# Fitting an antibody Fv to a rhodanese-like domain

A surface that mixes nonpolar and charged side chains poses a problem for any binder: it must cover the nonpolar ones without leaving buried polar groups unpartnered. The target here, a rhodanese-like domain-containing protein from Hymenobacter, presented such a surface to an antibody Fv. Every structure and binding outcome below was computed, and none was measured.

Target sequence: MVVLDVRTPEEFSTGHLRGAQNLNFRDPNFPSLLAGLDTTKTYVLYCASGNRSGKASVLMQEKGFRKLVNAGAYKDLKAAGVKTE

Starting Fv: VH: DVQLQESGPSLVKPSQTLSLTCSVTGDSVSPRAWSWIRKFPGNRLEYMGYVELSGGAYYNPSLKSRISITRDTSKNQYYLDLNSVTTEDTATYYCANLQQGYWGQGTLVTVSA VL: DIVLTQSPATLSVTPGNSVSLSCRASQSVYLVLHWYQQKSHESPRLLIKAAVVRESGIPSRFSGSGSGTDFTLSINSVETEDFGMYFCQQDVDDPSTFGGGTKLEIK

A model of the two together, with the target as the first chain:
């Protein structure tokens, strides 16, 4: 299982879910960056509002990723007690 | 608007093959296309397996290779075959797209001599 | 297989009161835990995905919390339409597994 924070590096550096990997959705190379990921793993995606993670989910589905969960907004996850760092 | 409907016999004799069809209408563009889940008497749910749009399938090891899940994309239909059934296979059978949260109505299959 | 243990098995409540339903996993499922409602003669209905995310169209009185191994579904001010079975499901490992359910019934 992999947790993807699809926010910018700047957003990520101000606080993120514990153990999350940052993969910036707004990077022009984002589709290419997906090629290095194992498509058989489960991915939990989040961003600031859920919009970027929703769009990233759709693109990853098209590229054959098996299990994708759009977990929505970072603030909501933090408020719900998910550990951050 | 996606709809799933299970169909097949409601009564199967022990040792026979239980065969069900899931008919899908509407848009269904999920890469983890269609799963089969059953609910036993007493409300226990068991995940049986899935078939992907590509034709690749996964089967729960608990079914000991008795299970086959296949598809016919020209008909938008998905099939469950469960071989060598016993009375312990009596359950309500559902097809589902779990990623999108769509479930069929379920069909009760009774295995009885 | 990951075992999900739901408690209590039956929960009797007067409409208007609030309740909490527990789901405990035998190993960490992180956030990949979903909550379903199933009323008599109906298919399961997805309520909460990813432990905490309410599905579209689900009333705000339903909320989910937890991560890892301990999860809670909360229902504020239970309405008569809420009675039925509630299941948790993990989808982090194959096979996906379900909890044994909690029956919510009128007191």
């Amino acid at each position: 299982m992999v947790v993807l924070d699809v926010r910018t590096p700047e957003e990520f550096s101000t606080g993120h879910l514990r153990g999350a990997q940052n993969l910036n959705f707004r990077d022009p190379n984002f589709p290419s960056l997906l090629a290095g990921l194992d498509t058989t793993k489960t991915y939990v995606l989040y961003c600031a509002s859920g919009n970027r993670s929703g769009k990233a989910s759709v693109l990853m589905q098209e590229k054959g990723f098996r299990k994708l969960v759009n977990a929505g907004a970072y603030k909501d996850l933090k408020a719900a007690g998910v550990k951050t760092e | 608007d996606v709809q799933l409907q299970e169909s097949g016999p409601s009564l199967v004799k022990p040792s026979q093959t239980l065969s069900l069809t899931c008919s899908v209408t509407g848009d269904s563009v999920s890469p983890r296309a269609w799963s089969w889940i059953r609910k036993f008497p007493g409300n226990r749910l068991e995940y049986m397996g899935y078939v992907e749009l590509s034709g690749g399938a996964y089967y729960n090891p608990s079914l000991k290779s008795r299970i086959s899940i296949t598809r016919d994309t020209s008909k938008n239909q998905y099939y469950l075959d469960l071989n060598s059934v016993t009375t312990e296979d009596t359950a309500t059978y559902y097809c589902a797209n779990l990623q999108q949260g769509y479930w069929g109505q379920g069909t009760l299959v009774t295995v009885s001599a | 297989d990951i075992v999900l243990t739901q408690s209590p098995a039956t929960l009797s409540v007067t409409p208007g009161n609030s309740v909490s339903l527990s789901c405990r996993a035998s190993q960490s499922v992180y956030l990949v835990l979903h909550w379903y409602q199933q009323k008599s003669h109906e298919s399961p209905r997805l309520l909460i995905k990813a432990a905490v995310v309410r599905e579209s169209g689900i009333p705000s009185r339903f909320s989910g919390s937890g991560s890892g191994t301990d999860f809670t579904l909360s229902i504020n001010s239970v309405e008569t339409e809420d009675f039925g079975m509630y299941f948790c499901q993990q989808d982090v490992d194959d096979p996906s597994t379900f909890g044994g359910g909690t029956k919510l019934e009128i007191k």

Numbering is sequential along each chain, rather than by an antibody scheme. Binder residues are labelled heavy or light.

## 1. Heavy A33L

Heavy A33, in CDR-H1, had no steady contact with the target. Leucine there was predicted to render the binder far more potent than the starting design. It packed on target R66, probably exploiting the nonpolar stem of the arginine, which alanine was too short to reach. The change was kept.

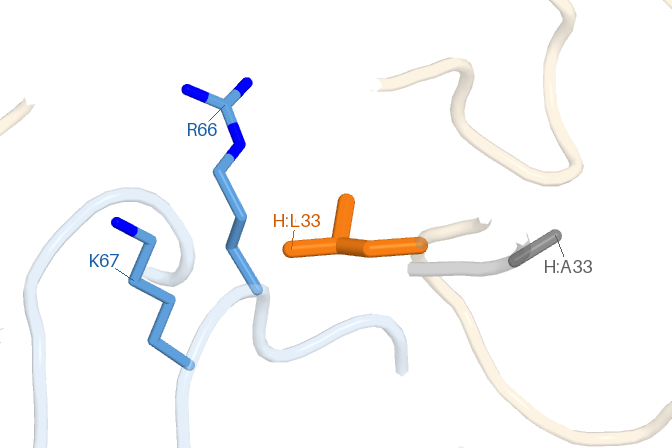
Heavy A33L beside target R66 and K67, with the old side chain gray, the new one orange and target residues blue. Each close-up shows one of several predicted models, with close polar atoms joined by dashes; a bond that most other predictions lack is treated as absent in the text.

## 2. Heavy R32N + light V52D + light D91H

Heavy R32 packed on target Q61 and E62 and hydrogen-bonded to their backbone. Light V52 grazed target L77 and A80, and light D91 formed a salt bridge with target K67. Our model estimated that replacing all three sharply diminished binding. No reliable pose emerged to show which change was responsible, and the set was discarded.

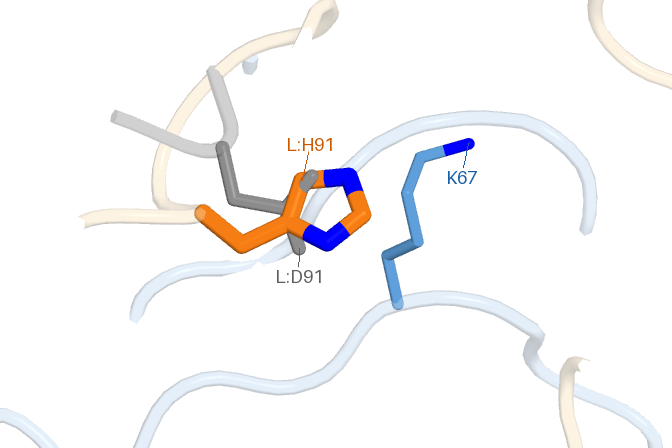
Light D91H shown with target K67.

## 3. Light V29I + light D91N + light V92L

Light V29 made no steady contact, light D91 paired with target K67, and light V92 rested on target M1. Introduced together, these changes were about neutral for predicted binding. Light I29 still made no steady contact, and light N91 only brushed target T42 and K67. Light L92 added packing and a backbone hydrogen bond to target T42, so gains and losses may have cancelled. None was carried forward.

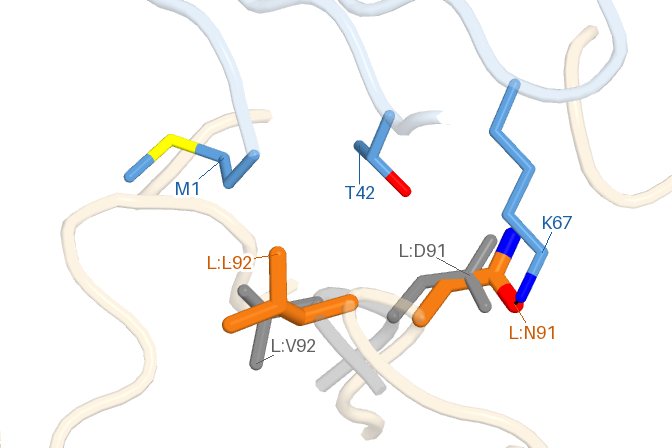
Light V92L and D91N with target M1, T42 and K67.

## 4. Light Y30L

Light Y30, in CDR-L1, lay across a nonpolar patch formed by target M1, V3, V44 and V82. Its replacement by leucine badly impaired modelled binding. Leucine reached only target M1, suggesting that the patch needed the breadth of a ring as well as hydrophobicity. Tyrosine stayed.

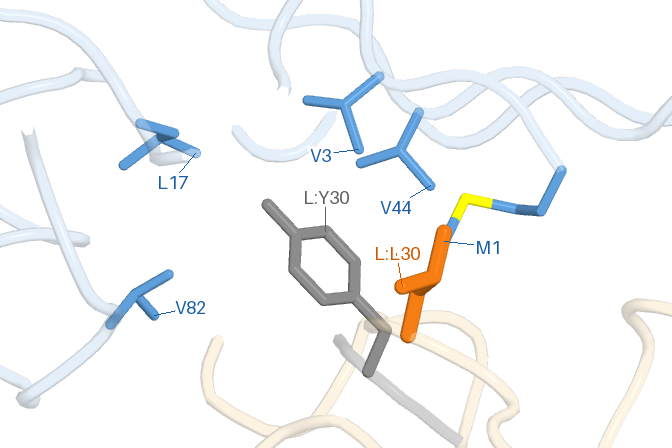
Light Y30L with target M1, V3, L17, V44 and V82.

## 5. Light D91N

Light D91, in CDR-L3, packed on target K67 and formed a salt bridge with it. Asparagine alone was predicted to make the binder more potent than the best design so far. The amide kept the packing and hydrogen-bonded to the lysine. Light D94 already offered target K67 a negative charge, so a neutral partner that was cheaper to strip of water may have suited this position. The change was adopted.

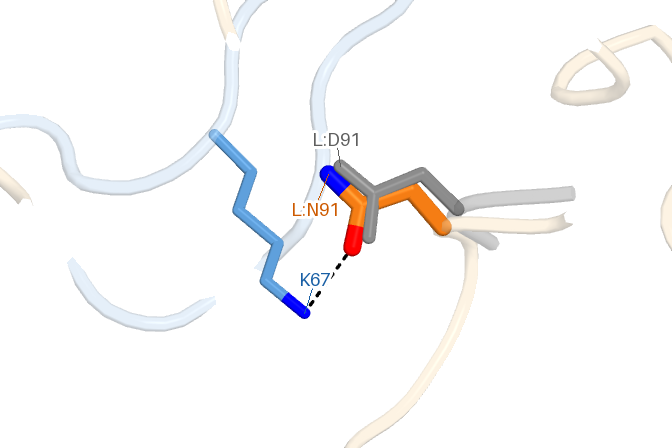
Light D91N beside target K67.

## 6. Light D94H

Light D94, also in CDR-L3, held the remaining salt bridge to target K67. Our model estimated that histidine there greatly weakened binding. The largely uncharged ring scarcely met the lysine, which had probably lost its countercharge at the interface. Aspartate was retained.

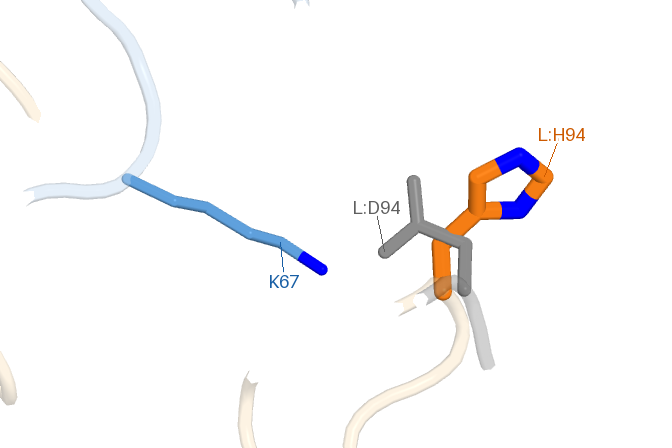
Light D94H beside target K67.

## 7. Heavy R32S + heavy Q99N + light V92L

Heavy R32 packed on target Q61, E62 and G64, with backbone hydrogen bonds to the first two. Heavy Q99, in CDR-H3, only skimmed target Q61, R66 and L68. Light V92 touched target M1 and made a backbone hydrogen bond to target T42. In this binder, the combined changes improved predicted binding.

Heavy N99 hydrogen-bonded to the backbone of target R66 and L68, and light L92 extended its packing to target T42. Heavy S32 touched only target Q61, while heavy P31 came to rest on target E62. The new hydrogen bonds were a plausible source of the gain, although this design did not isolate them. All three changes were kept.

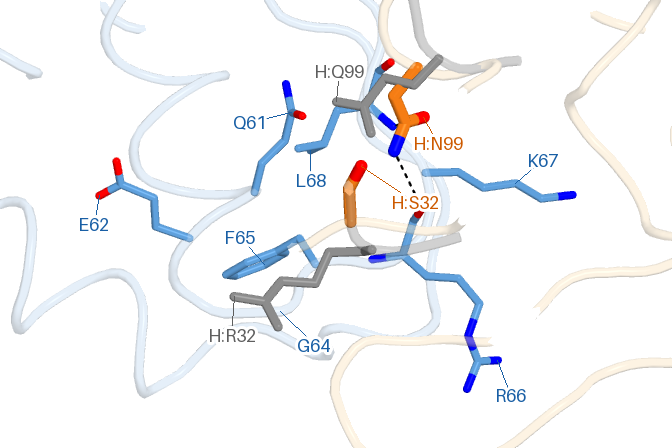
Heavy R32S and Q99N along target Q61, E62 and G64 through L68.

## 8. Heavy P31K

Heavy P31, in CDR-H1, packed on target E62. Exchanging it for lysine left modelled binding about where it was. Despite its positive charge, the lysine merely grazed target Q61 and E62. Heavy L53 picked up packing on target E62 and G64, perhaps in compensation. Proline remained.

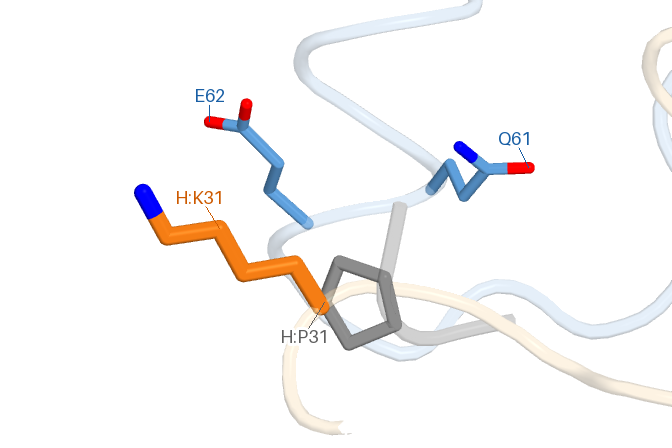
Heavy P31K near target Q61 and E62.

## 9. Light L92W

Light L92 packed on target M1 and T42 and made a backbone hydrogen bond to the latter. Tryptophan was predicted to render the binder far less potent than the best design so far. The complex could not be placed with confidence. The rigid indole may have been too bulky for a space that accepted aliphatic side chains, and it was rejected.

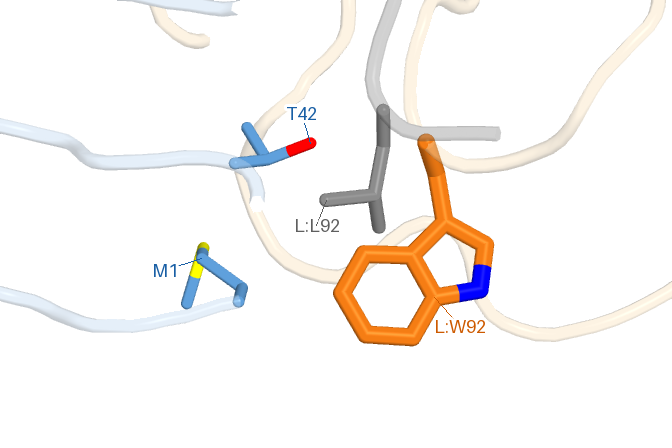
Light L92W with target M1 and T42.

## 10. Heavy P31K + heavy S32R + light Y30F

Heavy P31 rested on target E62, heavy S32 on target Q61, and light Y30 on target M1, V3 and V44. Our model estimated that these changes together boosted binding.

The restored heavy R32 formed a salt bridge with target E62, while heavy K31 again made only glancing contact. Light F30, lacking the hydroxyl, covered the nonpolar patch out to target V82. Since the lysine had been neutral alone, the arginine and phenylalanine were the likelier contributors, but their shares could not be separated. All three were carried forward.

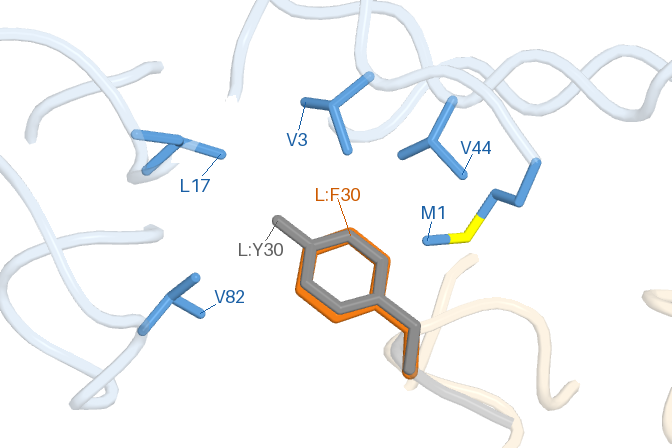
Light Y30F with target M1, V3, L17, V44 and V82.

## 11. Light N91D

Light N91 packed on target K67 and hydrogen-bonded to it. Reintroduced into this binder, aspartate was a setback for predicted binding, even though the salt bridge returned. This agreed with design 5 and again suggested that a second carboxylate near the lysine cost more than it earned. Asparagine stayed.

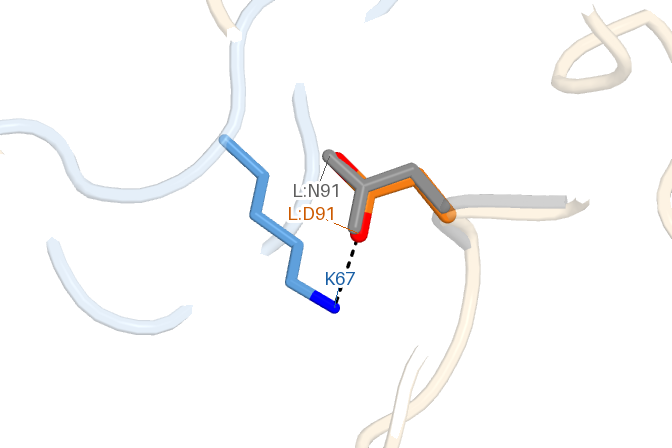
Light N91D beside target K67.

## 12. Heavy R32I + light H34E

Heavy R32 packed on target Q61 and paired with target E62, while light H34 lay against target V69. Changing both severely impaired modelled binding. Heavy I32 lost the salt bridge and hardly reached target Q61, and light E34 only brushed target V69. Either the missing charge pair or an acid beside a nonpolar side chain could have been costly. Neither change was kept.

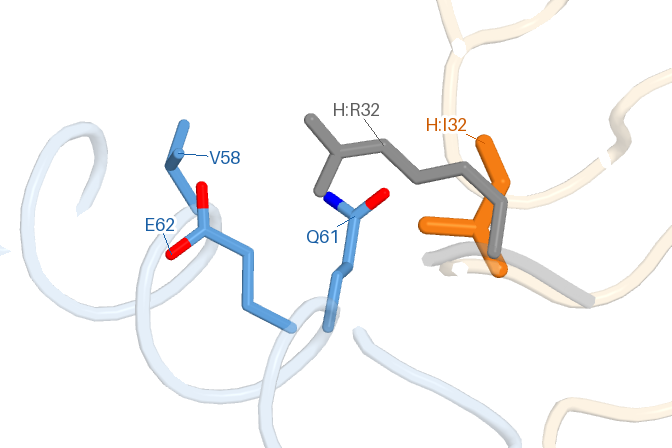
Heavy R32I near target V58, Q61 and E62.

## 13. Light D94W

Light D94 still formed its salt bridge with target K67. Tryptophan was predicted to leave the binder much less potent than the best design so far. The ring made little contact with the lysine, and the disturbance spread: heavy R32 and heavy E52 lost their salt bridges to target E62 and R66, and light N91 lost its hydrogen bond. New contacts from heavy Y50 and Y58 to target R66 apparently could not compensate. As with histidine, removal of the charge was the likely cause, and aspartate remained.

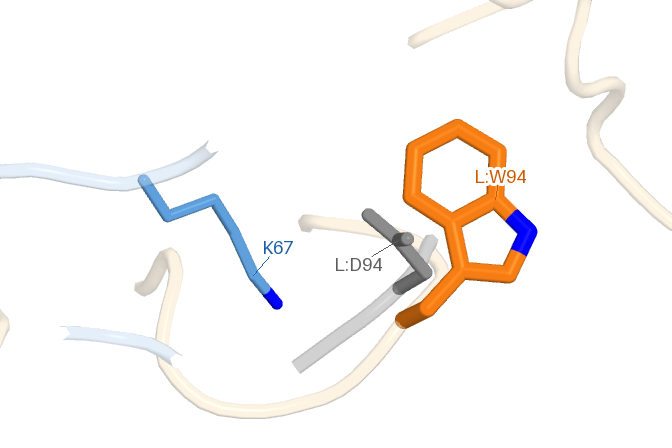
Light D94W beside target K67.

## 14. Light L31I

Light L31, in CDR-L1, packed on target V82. Our model estimated that isoleucine did not appreciably change binding. It packed on target V44 instead, apparently trading one nonpolar contact for a comparable one. Leucine was retained.

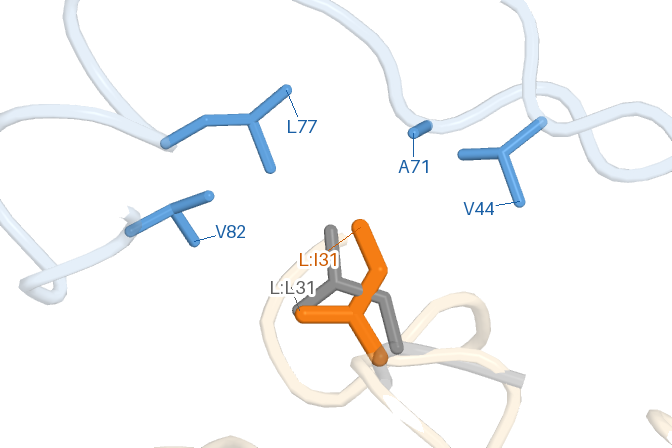
Light L31I among target V44, A71, L77 and V82.

## 15. Heavy L53N + heavy Q100T + light A50F

Heavy L53 packed on target E62 and G64, heavy Q100 on target Q61, and light A50 on target A71. Introduced together, the changes were a major setback for predicted binding, and no trustworthy pose was found. Phenylalanine might have crowded a close alanine-to-alanine contact, but the heavy-chain changes could also have been responsible. The set was dropped.

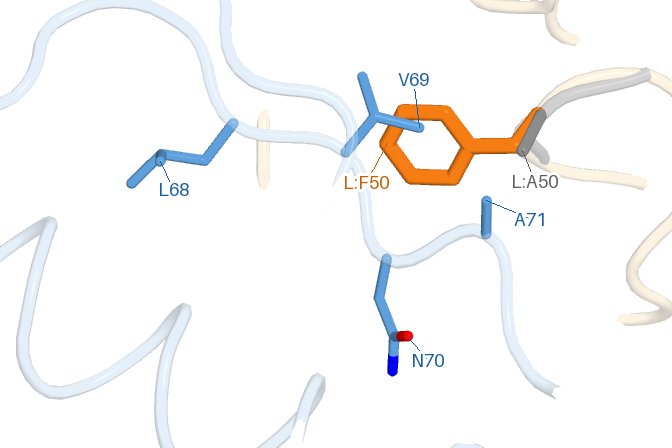
Light A50F laid onto the earlier design's pose, with target L68, V69, N70 and A71.

## 16. Heavy N99Q

Heavy N99 hydrogen-bonded to the backbone of target R66 and L68. Returning to glutamine impaired modelled binding. The longer side chain packed on target Q61 and kept the bond to target R66 but missed target L68, and light N91 lost its bond to target K67. The shorter amide seemed better matched to this stretch of backbone, and it stayed.

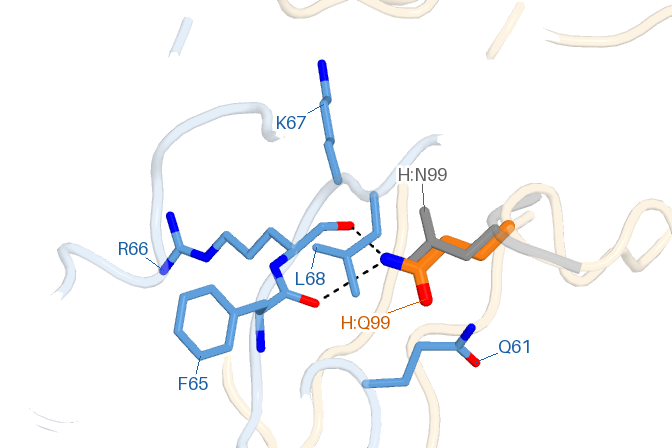
Heavy N99Q with target Q61, F65, R66, K67 and L68.

## 17. Heavy L53V + light L92M

Heavy L53, in CDR-H2, packed on target E62 and G64, while light L92 lay against target M1 and T42. The paired changes were predicted to render the binder more potent than the best design so far.

Heavy V53 touched only target G64, light M92 preserved the leucine's contacts, and heavy R32 gained a hydrogen bond to the backbone of target V58. The smaller valine may have let the arginine settle, or flexible methionine may have fitted more snugly; the contacts did not decide between them. Both changes were kept.

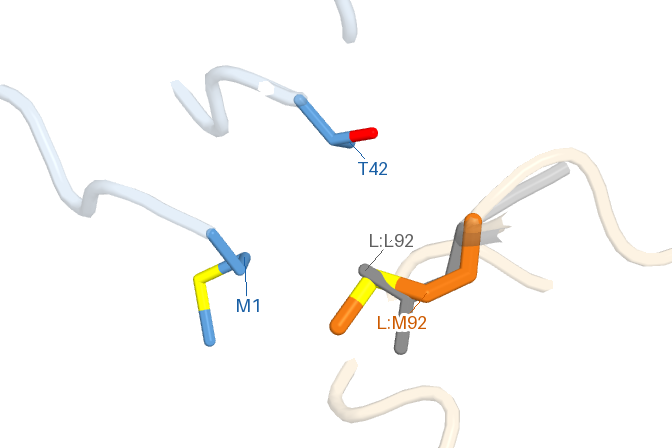
Light L92M with target M1 and T42.

## 18. Heavy R32T + light V32W + light K49Y

Heavy R32 engaged target V58, Q61 and E62. Light V32 packed on target T42 and V69, and light K49, in the framework, grazed target N70. Our model estimated that these changes greatly diminished binding. Without a dependable pose, lost arginine contacts could not be distinguished from crowding by the new rings. All three were discarded.

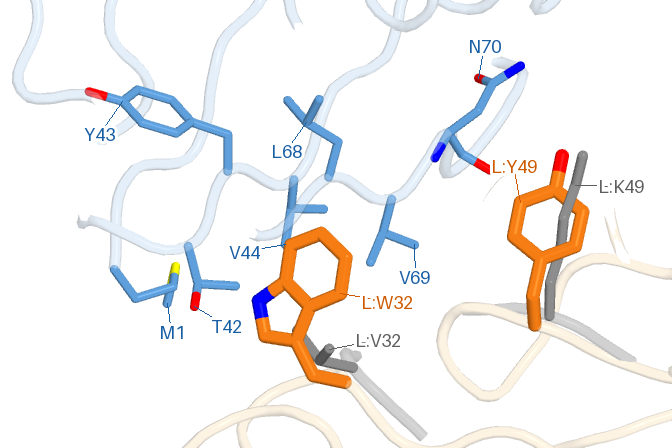
Light V32W and K49Y laid onto the earlier design's pose, with target M1, T42 through V44 and L68 through N70.

## What the target asked of a binder

The best design overall was design 17, which had a confidently modelled interface and was predicted to bind far better than the start. It carried heavy P31K + A33L + L53V + Q99N and light Y30F + D91N + V92M.

Final Fv: VH: DVQLQESGPSLVKPSQTLSLTCSVTGDSVSKRLWSWIRKFPGNRLEYMGYVEVSGGAYYNPSLKSRISITRDTSKNQYYLDLNSVTTEDTATYYCANLNQGYWGQGTLVTVSA VL: DIVLTQSPATLSVTPGNSVSLSCRASQSVFLVLHWYQQKSHESPRLLIKAAVVRESGIPSRFSGSGSGTDFTLSINSVETEDFGMYFCQQNMDDPSTFGGGTKLEIK

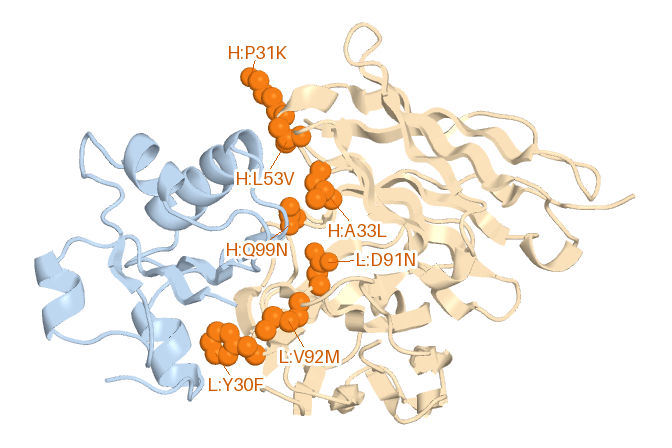
The final complex, with the target pale blue, the binder pale orange and side chains that differ from the start as orange spheres.

On the nonpolar side, the predictions favored an aromatic ring at light 30 over target M1, V3, V44 and V82, and an aliphatic side chain such as methionine at light 92 against target M1 and T42. Light 31 accepted leucine or isoleucine.

On the polar side, they favored aspartate at light 94 and neutral asparagine at light 91 for target K67. Target R66 was best served by leucine at heavy 33 for packing and asparagine at heavy 99 for its backbone and that of target L68, with heavy E52 supplying a countercharge. Arginine at heavy 32 paired with target E62, although its contribution was never isolated.

The predictions argued against leucine at light 30, tryptophan at light 92, a second acid at light 91, a longer amide at heavy 99, and giving up the charge at light 94. Bulky rings at light 32, 49 and 50 appeared only in combinations that fared poorly, so they remained suspect without being individually ruled out.